The target was a glutaredoxin domain-containing protein from Candidatus Thiodiazotropha taylori.

Target sequence: MKKIIFLLLISYGAFQWYTASYGEHSGEQTKTPNKLIMYSLTTCGYCKQKVKQLNKENIKFTEYFIDTDKDKMDELNSKLINAGFKPQRYGTPIFDVHGVMLPNNPDMSLIKARLNKEHL

Starting nanobody, numbered sequentially along the chain: EVQLVESGGGLVQPGGSLRLSCAASGFTFSSAIMAWFRQAPGKEREGVSGILISSGSTYYADSVKGRFTISSDNAKNTVYLQMNSLRPEDTAVYYCARLDSLITGGGPSDDFDYWGKGTLVTVSS

In silico complex, binder last:
Amino acid sequence: MKKIIFLLLISYGAFQWYTASYGEHSGEQTKTPNKLIMYSLTTCGYCKQKVKQLNKENIKFTEYFIDTDKDKMDELNSKLINAGFKPQRYGTPIFDVHGVMLPNNPDMSLIKARLNKEHL
Amino acid sequence: EVQLVESGGGLVQPGGSLRLSCAASGFTFSSAIMAWFRQAPGKEREGVSGILISSGSTYYADSVKGRFTISSDNAKNTVYLQMNSLRPEDTAVYYCARLDSLITGGGPSDDFDYWGKGTLVTVSS
Repeated sequence: MKKIIFLLLISYGAFQWYTASYGEHSGEQTKTPNKLIMYSLTTCGYCKQKVKQLNKENIKFTEYFIDTDKDKMDELNSKLINAGFKPQRYGTPIFDVHGVMLPNNPDMSLIKARLNKEHL
Repeated sequence: EVQLVESGGGLVQPGGSLRLSCAASGFTFSSAIMAWFRQAPGKEREGVSGILISSGSTYYADSVKGRFTISSDNAKNTVYLQMNSLRPEDTAVYYCARLDSLITGGGPSDDFDYWGKGTLVTVSS
């Protein structure tokens, strides 16, 4: 009788600790970071149009202006070469969608398709 | 003034090896994108390999993967192309080229800012 009650109390207490600890922390823990990065030039007309399209669809993104931020220019160059893009000039805006590089002003449909593939 | 000087070209038998060098001057080497191109007789110029000097990240055309290796000696402002297992179809004039940025405000472009004069590689019996 004592051993059965003790095992039930331990199991119930461990379950309560587990659900309380993991349920609250897991359910309210870190939201997924913004996985859409847009690399722009301050003078880029296509970039301004793309920002309007993204805002119209309530798509959150981080924008870097690589003509005023050398570290972000170097970051972008590395991402393109590491992703297997041949050395040539690429047009802006350029997107990083979950590590997949989309240069040359990609269509909104392509950006959205890539965002949805990483829906976990 | 930007200068790119290729060397190391020559005649080699099939299966042989050659190492091309490109000595660079007149720009900030540490942030450059350096590439090797080749042009065979009657063909368009094609990209062979490239390197982002700042990170050491490399690119290879499918036709040369596993046979060619690009590298740099940043202290000497020099880029190398080690060419192994050479084939007759690798016969071309090889050009070193420099690009200051992968990015343009216009459309995409194959234009590099500066080109060397080239060095001839002949793979023949």

All structures and binding outcomes here were computed, and none was measured.

The first variant made Gly50Lys + Asp100Glu + Leu102Phe + Asp113Glu in the nanobody. Gly50 in CDR2 had grazed target Pro87. In CDR3, both aspartates had formed salt bridges with target Arg89, while Leu102 lay against target Asn77, Leu80, Ile81 and Pro87 and paired its backbone with Tyr90. The predicted effect was strongly negative, and the starting design remained the incumbent, the best so far. No reliable pose emerged. Every mutation added bulk, so crowding was plausible, but none could be singled out.

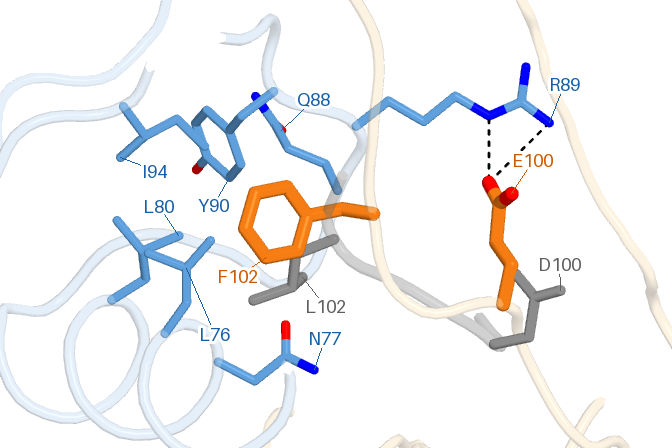
Leu102Phe and Asp100Glu near target Asn77, Leu80, Arg89 and Tyr90, with old side chains gray, new ones orange and target residues blue. Only one of the repeated predictions is pictured each time, with dashes for its possible hydrogen bonds; a bond that most other predictions lack is treated as absent in the text.

Leu99Asn + Ser101Arg changed a CDR3 leucine that rested on target Gln88 and Arg89 and a serine with a backbone hydrogen bond to Arg89. The pair was predicted to destabilize the complex and was dropped. Its placement was uncertain, but lost nonpolar contact or a new positive charge beside Arg89 could have been responsible.

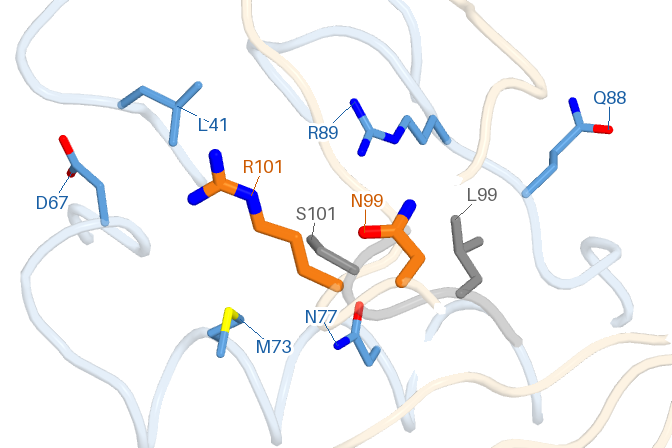
Ser101Arg and Leu99Asn with target Asn77, Gln88 and Arg89.

In CDR2, Thr58Leu + Tyr59Pro replaced a threonine that brushed target Ile81 and a tyrosine that covered the target loop from Gly84 to Pro87. The predicted effect was sharply negative, with no dependable model of the complex. Proline lacks both a broad ring and a backbone NH, so it may have uncovered the target loop and distorted the nanobody strand, though the mutations were not separated.

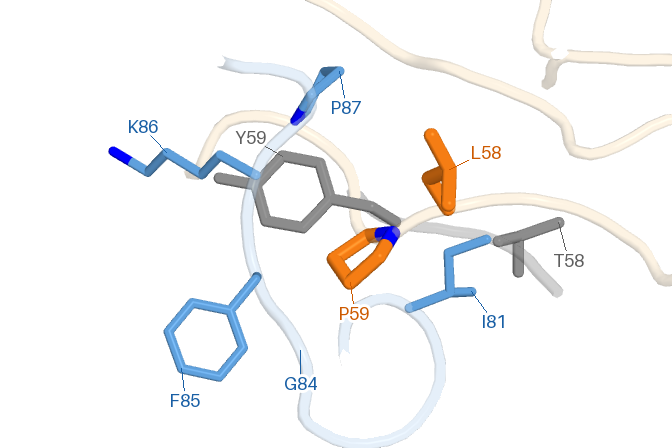
Tyr59Pro and Thr58Leu beside target Ile81 and Gly84 to Pro87.

Ser109Asp + Asp110Glu altered neighbors in CDR3. Ser109 had paired backbones with target Arg89, and Asp110 had only just reached target Gln88. The pair was predicted to stabilize the complex, and this variant became the incumbent. Asp109 kept the backbone pairing and added side-chain contact and a salt bridge with Arg89. The longer Glu110 lay along target Lys86 and Gln88, forming a salt bridge with the lysine.

Elsewhere, nanobody Ser55 gained a hydrogen bond to target Ser78 and Asp111 a backbone hydrogen bond to Arg89, while Asp100 lost its salt bridge and Leu102 its contact with target Leu80. Better charge matching with the basic target loop probably explained the gain, which belonged to the pair jointly.

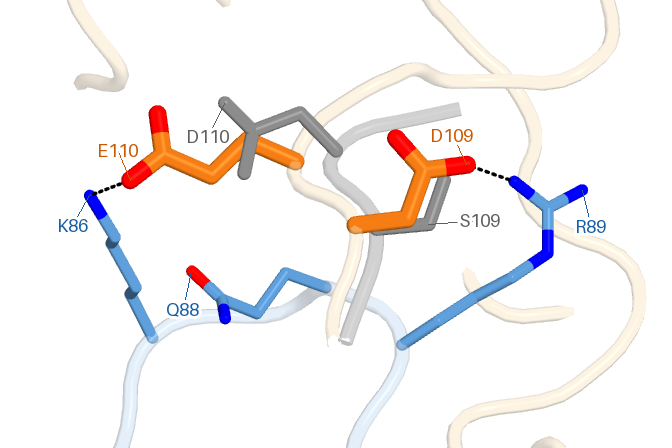
Ser109Asp and Asp110Glu with target Lys86, Gln88 and Arg89.

Pro108Trp + Asp113Tyr put aromatic rings in place of a proline touching target Asn104 and an aspartate salt-bridged to target Arg89. The predicted effect was negative, so the incumbent stood. Trp108 lay against a different patch, target Lys70 and Met73, and Tyr113 only skimmed Pro87 to Arg89. Nanobody Leu99 shifted from Gln88 and Arg89 to Pro87, and Thr104 lost its backbone pairing with target Thr92. New contacts from nanobody Ile33 and Leu102 to target Asn77 apparently did not repay the lost salt bridge and the rearrangement.

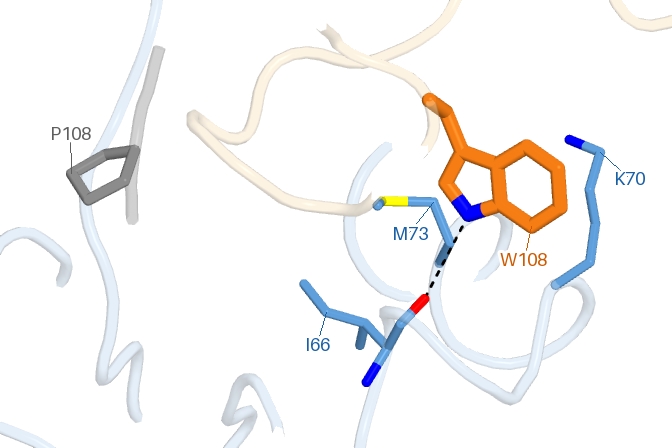
Pro108Trp near target Ile66, Lys70 and Met73, with the old binder laid onto the new pose.

Leu99Glu, made alone, changed the leucine resting on target Gln88 and Arg89. It was predicted to destabilize the complex greatly, and the nanobody could not be placed reliably. An acid near arginine might look attractive, but this position probably needed a nonpolar side chain, and CDR3 already carried several negative charges.

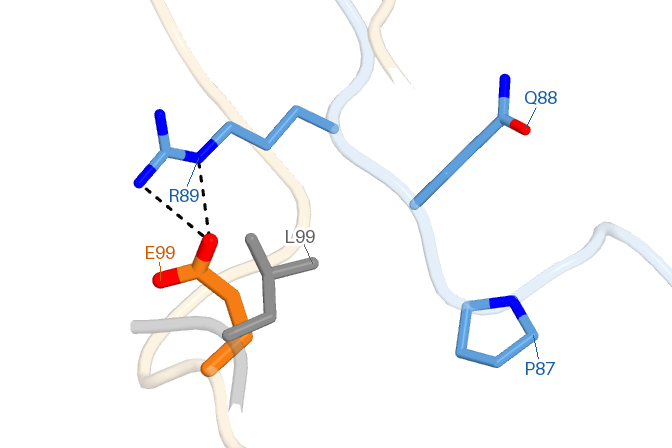
Leu99Glu beside target Pro87, Gln88 and Arg89.

Ser57Ile + Leu99Arg + Leu102Pro + Gly105Asn spanned CDR2 and CDR3. Ser57 had touched target Ile81 and hydrogen-bonded to Asn82, Leu99 had met Gln88 and Arg89, and Gly105 had grazed Leu41 and Thr92. Leu102 had contacted target Asn77, Ile81 and Pro87 while pairing with the Tyr90 backbone. The predicted effect was strongly negative, and the pose was unresolved. Proline could have disrupted that pairing, and Arg99 could have repelled target Arg89.

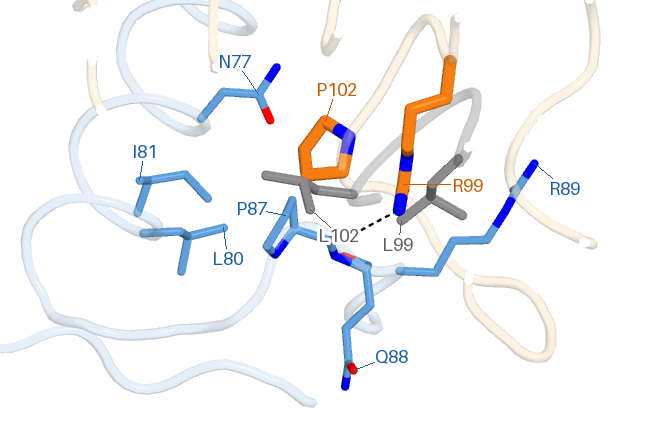
Leu102Pro and Leu99Arg with target Asn77, Ile81, Pro87 and Arg89.

Leu102Phe was then tried by itself, where leucine sat between the target helix bearing Asn77 and Ile81 and the loop bearing Pro87. This mutation was predicted to destabilize the complex severely, leaving no trustworthy pose. Both side chains are hydrophobic, so shape was the likelier problem: a rigid ring may not have fitted the space. It could also have accounted for the first variant's result.

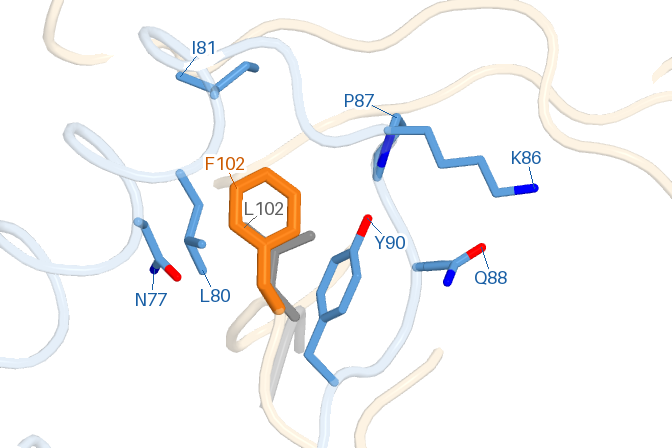
Leu102Phe among target Asn77, Leu80, Ile81, Pro87 and Tyr90.

Leu99Thr + Thr104Asn changed two nanobody residues that leaned on target Arg89, with Thr104 also pairing its backbone with target Tyr90 and Thr92. A large negative effect was predicted, and no credible arrangement was found. Shrinking the leucine or losing the threonine's branched shape may have loosened CDR3.

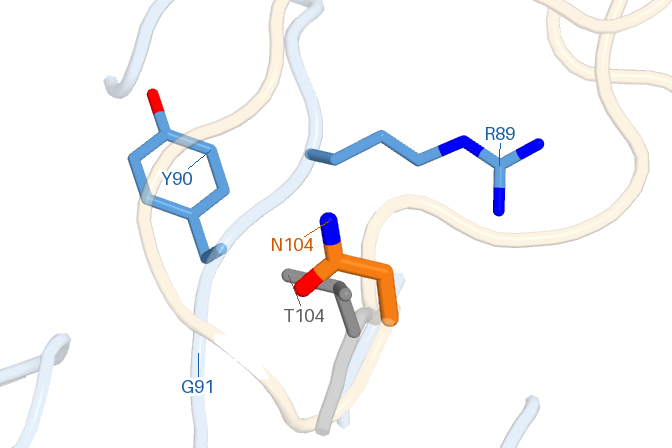
Thr104Asn beside target Arg89, Tyr90 and Gly91.

Thr104Ala trimmed that same threonine with no other change. The predicted effect was negative, and the incumbent was kept. Ala104 still paired with target Tyr90 but lost Arg89 and Thr92. Nanobody Pro108 left target Asn104, and Asp109 lost its backbone pairing and salt bridge with Arg89. In exchange, Asp100 regained its salt bridge and Leu102 added contacts with target Asn77 and Leu80. The spread of these changes suggested that threonine helped hold CDR3 in register.

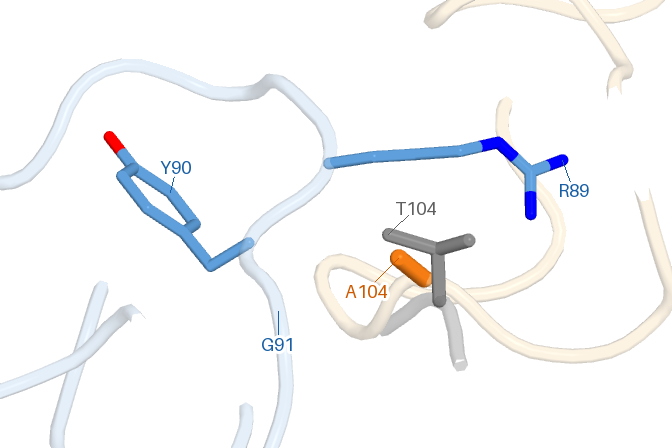
Thr104Ala with target Arg89, Tyr90 and Gly91.

Ser57Asp + Leu99Lys + Gly105Ile + Asp109Asn came next. Ser57 had contacted target Ile81 and Asn82, Leu99 had rested on Gln88 and Arg89, Gly105 had lain near Leu41 and Thr92, and Asp109 had gripped Arg89. The combination was predicted to destabilize the complex markedly and gave no settled pose. Adding a positive charge and removing a negative one near Arg89 was a plausible cause, as was bulk replacing glycine.

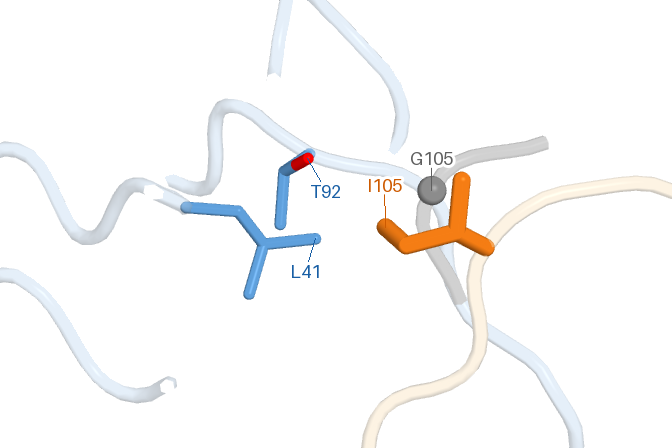
Gly105Ile near target Leu41 and Thr92.

Asp109Gly removed the nanobody side chain that lay against target Arg89 and formed a salt bridge with it. The predicted effect was strongly negative, with the binding mode left uncertain. Serine had supported a pose here in the starting design, so lost charge was probably only part of the reason. Glycine's flexibility may also have weakened the backbone pairing with Arg89.

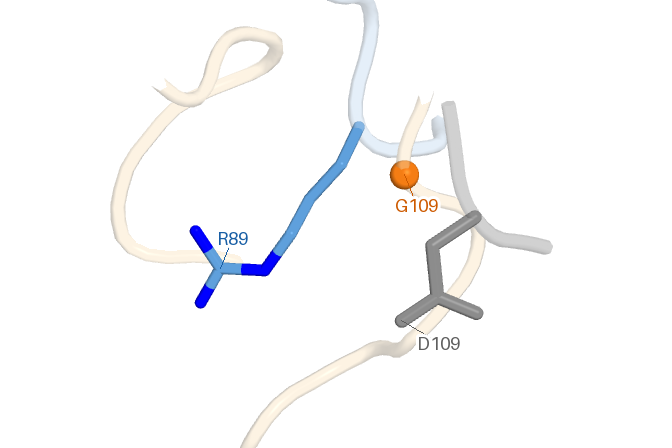
Asp109Gly beside target Arg89.

Gly50Ser added a small side chain where CDR2 made only glancing contact with target Pro87. It was predicted to destabilize the complex heavily, and no reliable pose was obtained. So slight a contact did not explain the result. Position 50 may have had no room for a side chain, which would also fit the earlier variant containing Lys50.

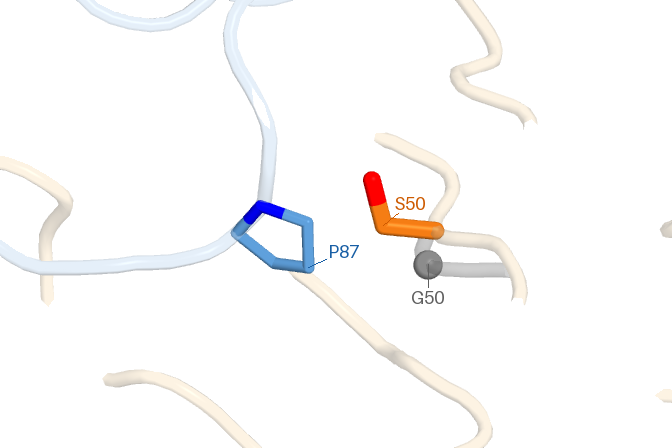
Gly50Ser near target Pro87.

Leu52Tyr enlarged a CDR2 residue that lay against target Asn77. Here the predicted effect was positive, and the variant took over as incumbent. Tyr52 contacted target Ile81 and Pro87 and hydrogen-bonded to the backbone of Phe85 and Lys86. Its ring and hydroxyl spanned the target's helix and loop, which apparently outweighed the loss of the bond from nanobody Ser55 to target Ser78 and of Leu102's contact with Pro87.

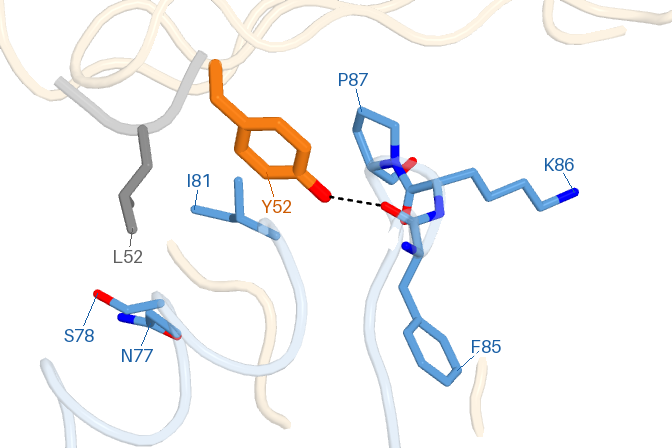
Leu52Tyr with target Asn77, Ile81, Phe85, Lys86 and Pro87.

Ser57Asp + Ile103Phe changed a serine that now only brushed target Ile81 and a CDR3 isoleucine nestled against target Ile66, Met73 and Leu76. The pair was predicted to destabilize the Tyr52 complex substantially and was set aside. Without a dependable pose, neither the new charge nor the larger ring could be identified as the cause.

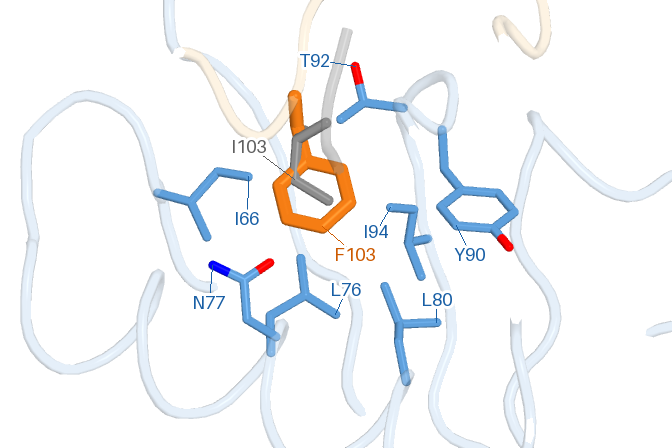
Ile103Phe among target Ile66, Leu76, Leu80, Tyr90 and Ile94.

Tyr59Lys + Asp109Asn + Asp111Glu + Asp113Phe replaced the tyrosine lying on target Lys86 and Pro87 and three aspartates engaging target Arg89, Asp109 and Asp113 by salt bridges and Asp111 by a backbone hydrogen bond. The predicted effect was steeply negative, and the placement was unreliable. Removing acids and adding a lysine probably made the nanobody a poorer match for this basic loop.

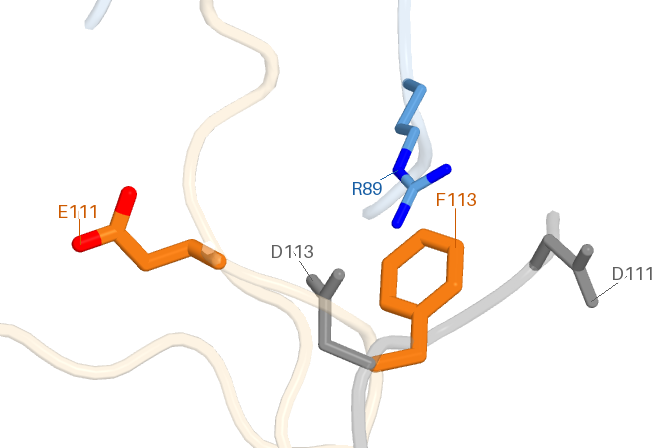
Asp111Glu and Asp113Phe near target Arg89, with the variant laid onto the earlier design's pose.

Tyr52Leu + Ser57Asp + Ile103Phe + Phe112Tyr revisited the tyrosine spanning target Ile81 and Phe85 to Pro87, the serine near Ile81 and the isoleucine against Ile66, Met73 and Leu76. It also changed a phenylalanine resting on target Pro87. The set was predicted to stabilize the complex and became the incumbent.

Leu52 contacted target Asn77 and Ile81, and Asp57 lay against Ile81 and hydrogen-bonded to Ser78. Phe103 met target Leu41, Ile66 and Met73, while Tyr112 stayed on Pro87 and hydrogen-bonded to its backbone. Nanobody Leu102 regained Pro87 and Thr104 added a bond to target Thr92, although Glu110 left Gln88. Asp57 and Phe103 had fared badly together alongside Tyr52 and Phe112, so their effect evidently depended on position 52, position 112 or both. No single mutation could take the credit.

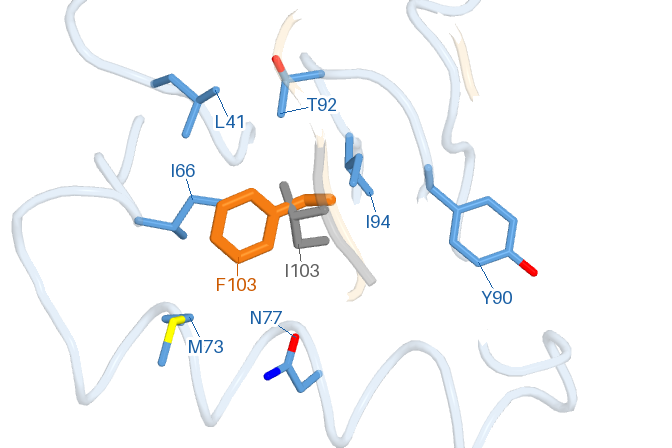
Ile103Phe among target Leu41, Ile66, Met73 and Tyr90.

Leu52Met + Leu99Tyr + Ser101Gly + Asp109Lys changed the leucine on target Asn77 and Ile81, the leucine on Gln88 and Arg89, a serine skimming that same pair, and the aspartate gripping Arg89. The predicted effect was strongly negative, with no convincing pose. Lysine facing Arg89 was an obvious suspect, though the other mutations may have contributed.

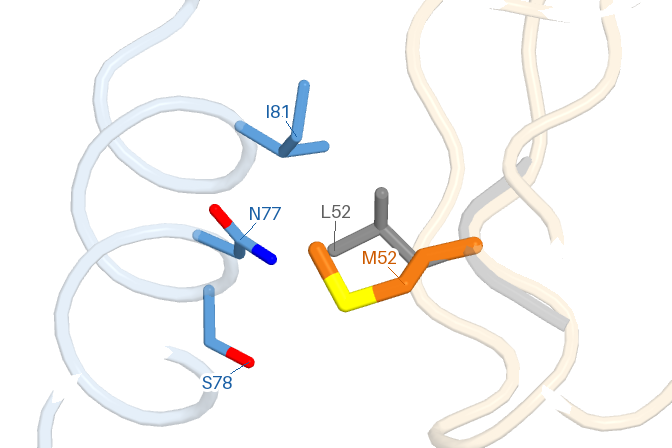
Leu52Met near target Asn77, Ser78 and Ile81, with the variant laid onto the earlier design's pose.

The best design overall carried Ser57Asp + Ile103Phe + Ser109Asp + Asp110Glu + Phe112Tyr, with position 52 back at leucine. Its interface was modelled with confidence, and it was predicted to form a far more stable complex than the starting nanobody.

Final sequence: EVQLVESGGGLVQPGGSLRLSCAASGFTFSSAIMAWFRQAPGKEREGVSGILISSGDTYYADSVKGRFTISSDNAKNTVYLQMNSLRPEDTAVYYCARLDSLFTGGGPDEDYDYWGKGTLVTVSS

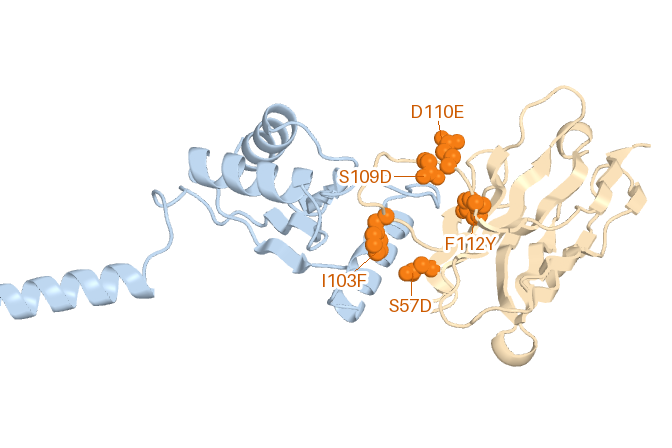
The whole final complex, with the target pale blue, the binder pale orange and side chains that differ from the start as orange spheres.

Taken together, the predictions favored a binder that met the target's Lys86 to Thr92 loop with acidic side chains and backbone hydrogen bonds. Nanobody Asp109 and Asp113 engaged target Arg89, Glu110 engaged Lys86, and the backbones of Leu102, Thr104 and Asp109 paired with the loop. Threonine was preferred at 104, and tyrosines at 59 and 112 covered target Pro87.

The predictions also favored closely fitted nonpolar residues: leucine at 99 against target Gln88 and Arg89, leucine at 102 between the helix and loop, and isoleucine or, in the right context, phenylalanine at 103 against target Ile66 and Met73. Along the helix, Leu52 with Asp57 suited target Asn77, Ser78 and Ile81, while Tyr52 was favorable alongside Ser57 and Ile103.

The clearest changes to avoid, each tested alone, were serine at 50, glutamate at 99, phenylalanine at 102, alanine at 104 and glycine at 109. Positive charges near the basic loop and prolines at 59 or 102 also appeared disfavored, though only in combinations.